# Designing a minibinder against an Acrocarpospora family I36 peptidase inhibitor

The binder covers a surface of strands and adjoining loops, rich in aromatic side chains, on a peptidase inhibitor family I36 protein from Acrocarpospora. It is a helical minibinder of 68 residues that meets this surface with helix 2, helix 3 and the loop between them.

Target sequence: MPGKWVRTALAVAAATVLLPAPANAATPCPFPGPLCLYDGPSFTGTVFTASALNPATGVCVDLTAHGWGGGRVKSAINRNTKTAVLYNSTNCTLSGPFQYIFPNQLVSPVGLTANSAYVY

Starting binder sequence: NRTVVEIVKEFIENSQEDSVEEVQREFQELMTELVKGGMKISLKEMPEVTDLLDEFLAELKRRAAAAQ

Every structure and outcome here is a computed prediction, and none has been tested by experiment. Each variant makes substitutions in the current lead, the best binder so far, beginning with the starting design.

1. In binder helix 2, Q24 rests against target F102, and F27 against target Y100 and F102. If Q24I and F27L are introduced, does predicted binding go down? Yes, it drops sharply. The variant cannot be placed on the target with confidence, so its contacts are unknown. Losing an aromatic ring beside two target rings may contribute, but the substitutions are not separated. The starting design stays.

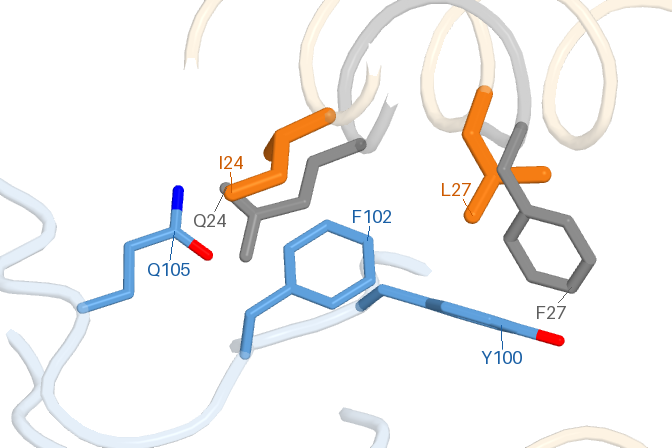
Q24I and F27L are shown with old side chains in gray, new ones in orange, and target Y100, F102 and Q105 in blue. Here and below, any dashes link polar atoms that lie close in one sampled model; the text counts only contacts that most of the models share.

2. Binder P47, in helix 3, only grazes target T57, Y118 and Y120. Does P47I leave affinity unchanged? No, predicted affinity rises greatly, and this variant becomes the current lead. I47 and binder L43 both settle against target Y118, and binder M46 gains target L94. Binder V35 loses L94, and binder D51 loses its salt bridge to target K82. Isoleucine probably covers the tyrosine ring better, and removing proline may also steady the helix.

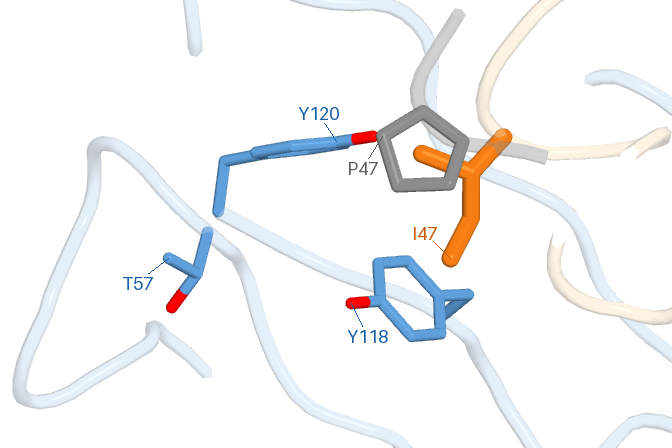
P47I is shown with target T57, Y118 and Y120.

3. Binder T32, in helix 2, brushes target F98, while I41 in the loop lies against target L94. Assume T32I and I41M are introduced. Is binding predicted to drop? Yes, steeply, and neither is kept. I32 still only brushes F98 and M41 still meets L94, while binder D54 loses its packing against target T83. These modest changes do not explain so large a loss.

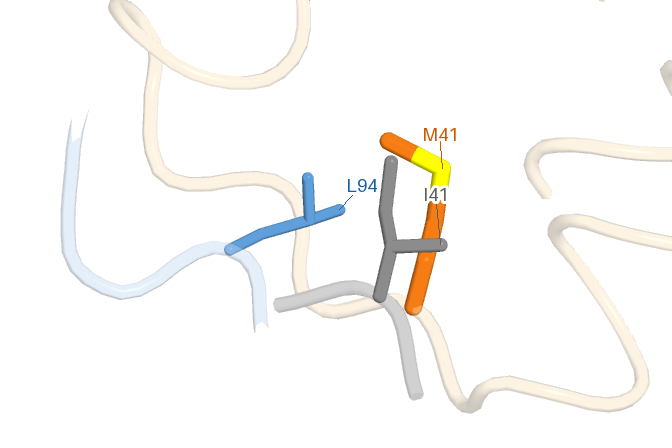
I41M is shown with target L94.

4. Binder V5, in helix 1, has no lasting target contact, and L53 in helix 3 leans on target F102. How does the variant with V5K and L53V stack up against the current lead? It comes out ahead in predicted binding, and both substitutions carry forward. K5 stays off the target and V53 hardly reaches F102, but binder F27 and L57 gain packing on that ring. The smaller valine may give its neighbours room, although a contribution from K5 cannot be excluded.

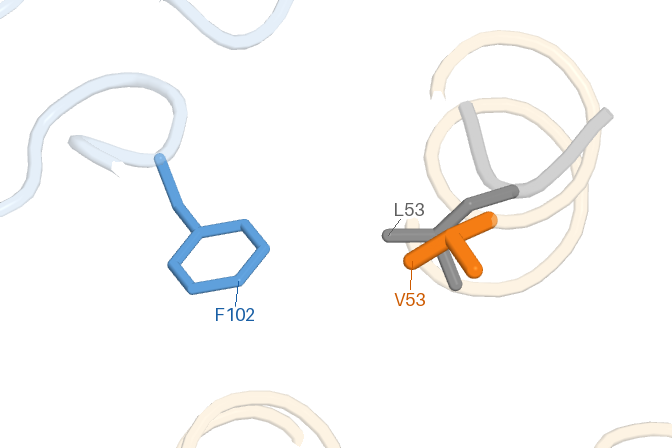
L53V is shown with target F102.

5. Binder T32 makes only glancing contact with target F98, and S42 in the loop has no steady partner. Where does the variant with T32E and S42T land relative to the current lead? It is predicted to be on par and is not adopted. E32 lies against F98, and T42 remains free of the target. Binder Q28 gains a hydrogen bond to the F98 backbone while binder M46 loses its packing on F98, so gains and losses may cancel.

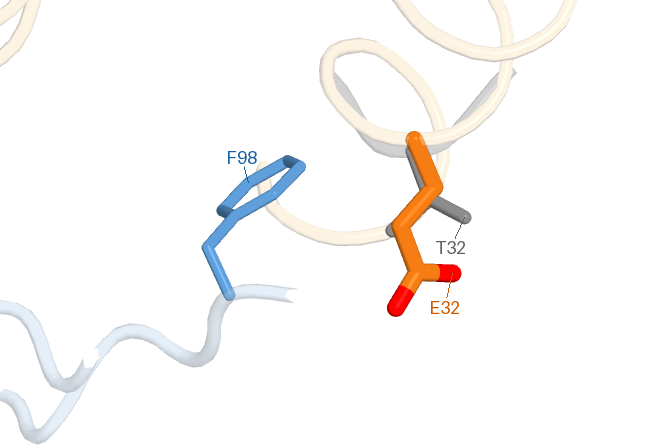
T32E is shown with target F98.

6. Binder I41 touches target L94. D54, in helix 3, sits against target K82 and T83 and hydrogen bonds to both the backbone and side chain of T83. Do I41F and D54Y damage binding? They do: predicted binding suffers, and the current lead stands. F41 keeps L94, but Y54 lies on target F102 and P103 instead. Binder I47 shifts from target Y118 to Y120, and binder Q28 shifts its packing from target Y100 to Q99. Losing the aspartate's hydrogen bonds is a plausible cost, though F41 may share the blame.

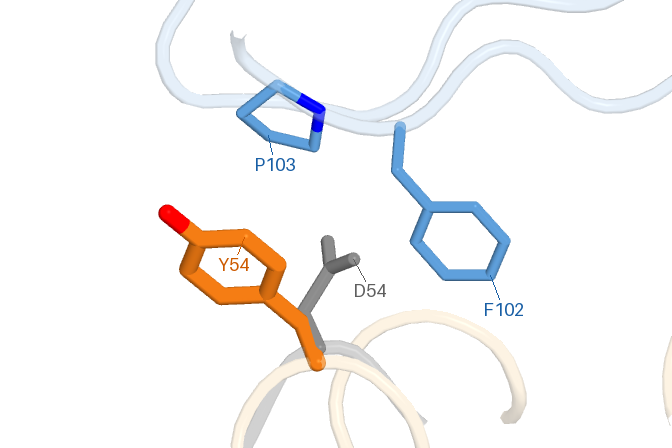
D54Y is shown with target F102 and P103, with the old binder laid onto the new pose.

7. Binder I41 covers target L94, and L43 in helix 3 meets target Y118. If I41K and L43F go in, does binding go down? Yes, it is predicted to fall a long way, and both are dropped. K41 holds no steady contact, while F43 reaches target C92 and Y118. Binder Q28 gains a hydrogen bond to the target F98 backbone, and binder D51 regains its salt bridge to target K82. Losing hydrophobic cover on L94 may outweigh these gains, but the effect of F43 alone is unknown.

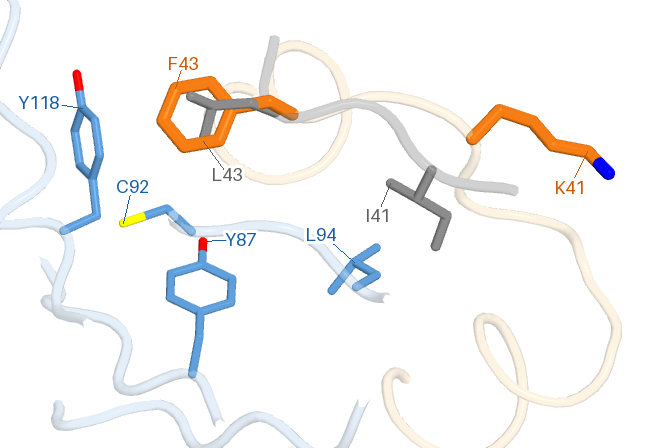
L43F and I41K are shown with target Y87, C92, L94 and Y118.

8. Binder E17 and S42 both sit in loops without lasting target contact. Do E17D and S42T leave affinity as it is? No, predicted affinity increases, and the pair joins the current lead. Neither new residue engages the target, but binder Q28 gains the hydrogen bond to the target F98 backbone and binder D51 pairs with target K82. An indirect effect through loop shape is possible. The same contacts appear in variant 7, however, so they do not guarantee a gain, and T42 brings no net benefit alongside E32 in variant 5.

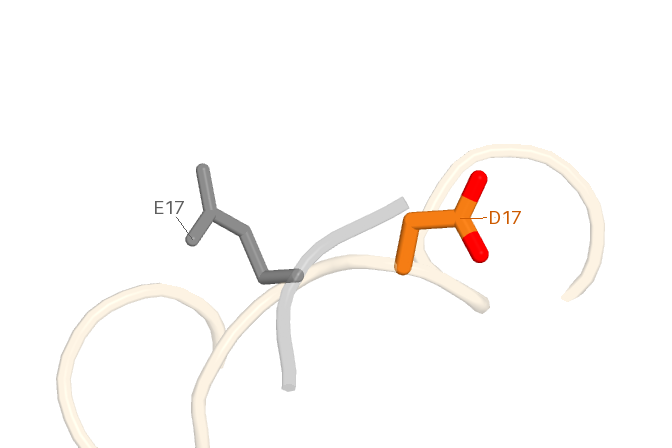
E17D is shown, with no target residue near enough to draw.

9. Binder F27 spans target Y100 and F102 from helix 2. Assume F27M is introduced. Is binding predicted to drop? No, it is predicted to stay about level, and the current lead keeps F27. M27 holds Y100 but gives up F102, and binder V35 loses target F98. Meanwhile binder M46 gains target V85, and binder T50 hydrogen bonds to Y100. A flexible hydrophobic side chain seems able to replace the ring, perhaps because its neighbours adjust.

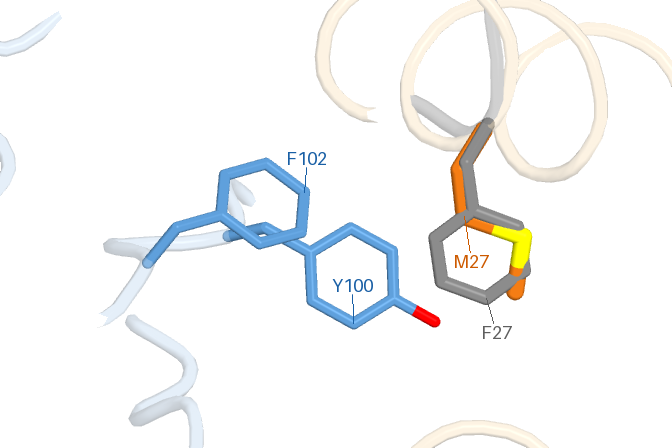
F27M is shown with target Y100 and F102.

10. Binder Q28, in helix 2, hydrogen bonds to the backbone of target F98 and Y100 and rests on Y100. D51, in helix 3, forms the salt bridge with target K82. How does the variant with Q28N and D51S compare with the current lead? It falls far behind in predicted binding and is set aside. N28 still touches Y100 but makes neither hydrogen bond, and S51 has no steady partner. Asparagine, one carbon shorter, probably cannot reach the strand, though the lost salt bridge may matter too.

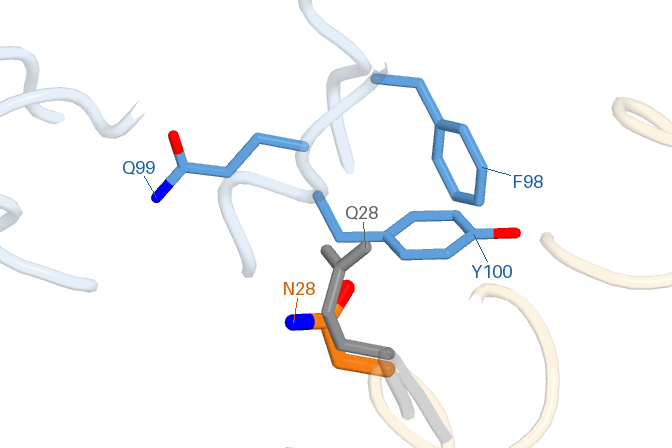
Q28N is shown with target F98, Q99 and Y100.

11. Binder T50, in helix 3, nestles against target T83 and Y100. Where does T50S land relative to the current lead? Its predicted binding is about equal, and T50 stays. S50 only skims Y100, which suggests that the packing supplied by threonine's methyl group adds little.

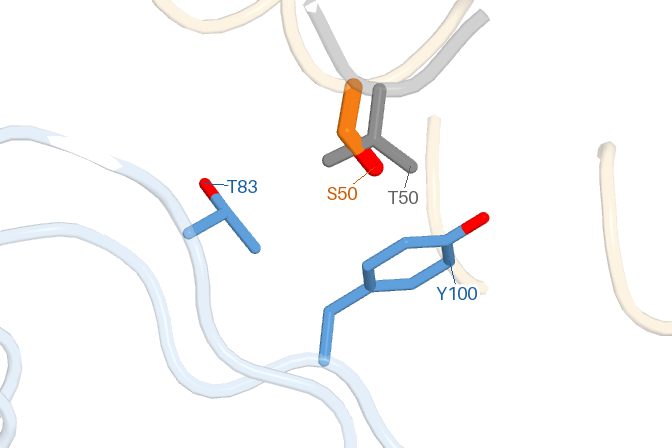
T50S is shown with target T83 and Y100.

12. Binder Q28 hydrogen bonds to the backbone of target F98 and Y100, and binder D54 to target T83, beside K82. Do Q28F and D54K harm binding? They do, severely in the prediction, and neither is retained. No reliable bound arrangement emerges, so only chemistry suggests a reason. Phenylalanine cannot replace the amide's hydrogen bonds, and lysine would bring a positive charge near K82.

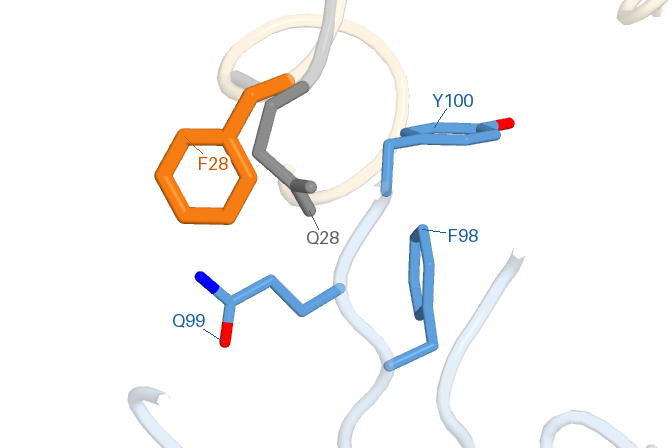
Q28F is shown with target F98, Q99 and Y100, with the variant laid onto the earlier design's pose.

13. Binder F27 contacts target Y100 and F102, and L57 in binder helix 3 also presses on F102. If F27L and L57A are introduced, does binding go down? Yes, predicted binding drops, and the current lead is unchanged. L27 still meets both rings, but A57 loses steady contact. Binder Q28, V35 and D51 also lose their links to the target F98 backbone, L94 and K82, respectively. Alanine is probably too short to cover F102, although F27L is never tried alone and may contribute.

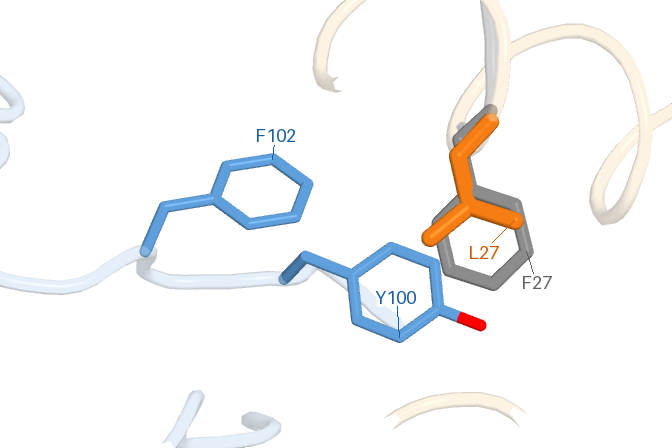
F27L is shown with target Y100 and F102.

14. Binder Q28 bonds to the target backbone at F98 and Y100, while M46 in helix 3 fits among target Y87, L94, F98 and Y100. Do Q28V and M46L leave affinity intact? No, predicted affinity drops heavily, and both are discarded. V28 touches target Y100 and F102 without the hydrogen bonds, and L46 keeps only Y87 and L94. Binder T50 gains a hydrogen bond to Y100, but binder D51 loses its salt bridge. Both branched replacements seem to lack the reach of the originals, and valine also lacks a polar tip.

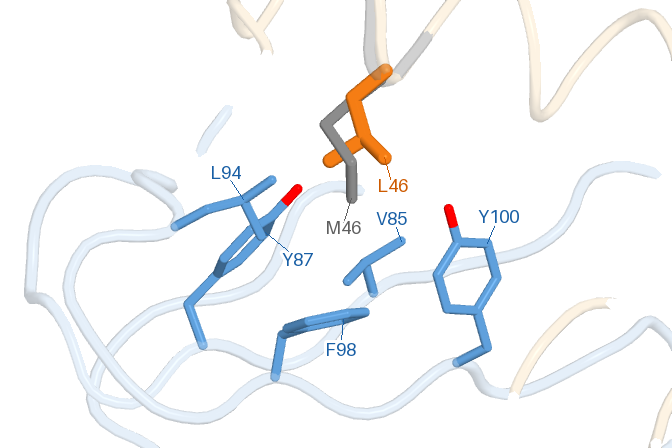
M46L is shown with target V85, Y87, L94, F98 and Y100.

15. Binder V35, in helix 2, lies on target L94 and F98, and binder T50 on target T83 and Y100. Assume V35Q and T50R are introduced. Is binding predicted to drop? Yes, it is, so the current lead remains. Q35 keeps F98 and hydrogen bonds to the backbone of target L94 and G96. R50 lies along target K82, T83 and Y120 and hydrogen bonds to Y120, while binder D51 loses its salt bridge. Repulsion between R50 and nearby K82 may outweigh the new bonds, though neither substitution is isolated.

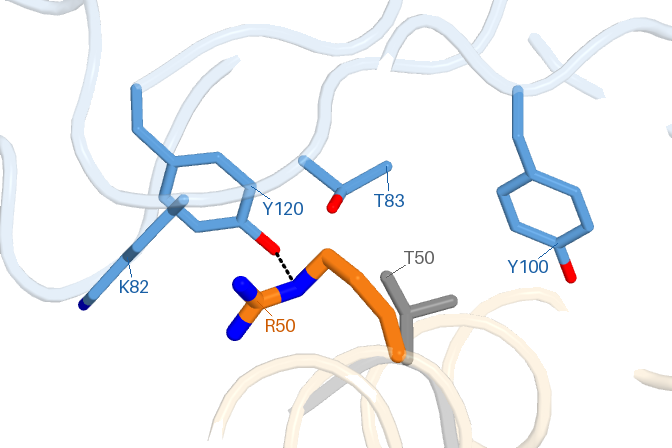
T50R is shown with target K82, T83, Y100 and Y120.

16. Binder K61, in helix 3, just reaches target P103. How does K61R stack up against the current lead? It is roughly level in predicted binding and is not taken up. R61 touches P103 just as lightly, so exchanging one long positive side chain for another at the rim appears to matter little.

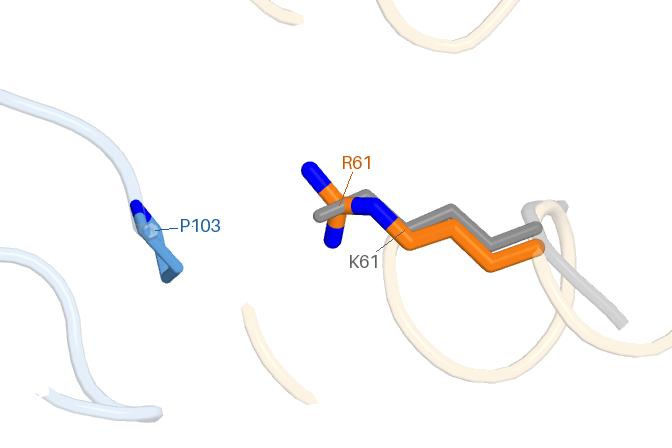
K61R is shown with target P103.

17. Binder Q28 holds the backbone of target F98 and Y100, and binder V35 covers target L94 and F98. Where does the variant with Q28E and V35D land? It is predicted to bind less well than the current lead, which stays. E28 keeps its packing and backbone bond at Y100 but loses the bond to F98. D35 only grazes target L94, G96 and F98, while binder L43 gains target C92 and binder T50 bonds to Y100. A carboxylate cannot donate a hydrogen bond as an amide does, and charge suits a hydrophobic patch poorly, so either substitution could be responsible.

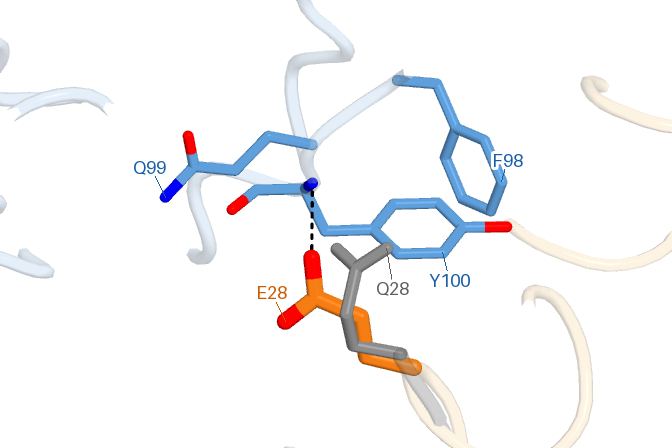
Q28E is shown with target F98, Q99 and Y100.

18. Binder L43 rests on target Y118, and binder T50 on target T83 and Y100. Do L43R and T50F damage binding? They do: predicted binding suffers greatly, and neither is kept. The variant has no trustworthy placement from which to read contacts. Phenylalanine may be too bulky for the threonine's space, and arginine may disturb the hydrophobic contact with Y118.

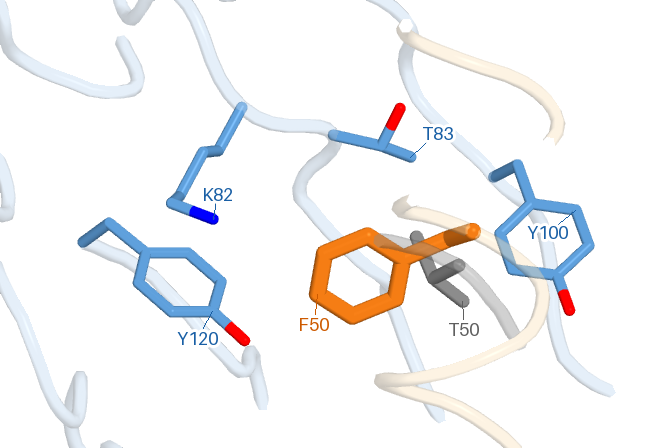
T50F is shown with target K82, T83, Y100 and Y120.

The best design overall is variant 8, which carries V5K, E17D, S42T, P47I and L53V. It is predicted to bind far better than the starting design, and its interface is modelled with confidence.

Final binder sequence: NRTVKEIVKEFIENSQDDSVEEVQREFQELMTELVKGGMKITLKEMIEVTDLVDEFLAELKRRAAAAQ

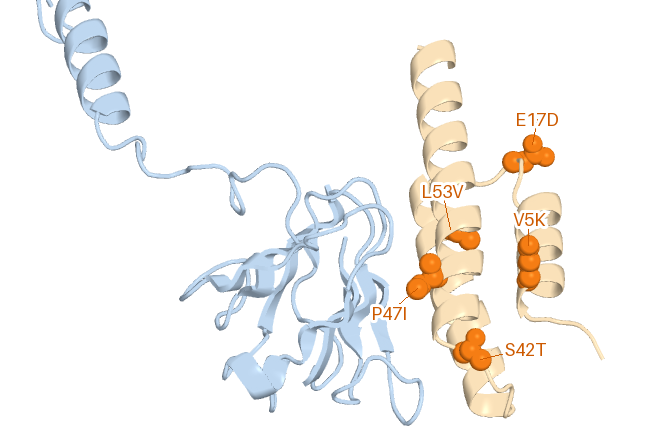
The final complex is shown with the target in pale blue, the binder in pale orange, and side chains that differ from the start as orange spheres.

The predictions favor hydrophobic cover over the target's aromatic surface. The clearest single gain is isoleucine in place of proline at binder position 47, which joins L43 on target Y118. Binder M46 reaches among target Y87, L94, F98 and Y100, with binder M31, V35 and I41 covering parts of the same patch. Binder Q24, F27 and L57 surround target F102, and methionine is tolerated at position 27.

They also favor keeping the polar anchors: binder Q28 for the backbone of target F98 and Y100, binder D54 for target T83, and an acidic side chain at binder position 51 near target K82. Binder position 50 suits a small threonine or serine, and position 61 accepts lysine or arginine.

On the binder, the predictions disfavor replacing Q28, I41 or D54, shortening the reach of M46 or L57, putting charge at positions 35, 41 or 43, and placing a bulky or positive side chain at 50. Each of these cautions comes from paired substitutions, so the cost of any one change remains an inference.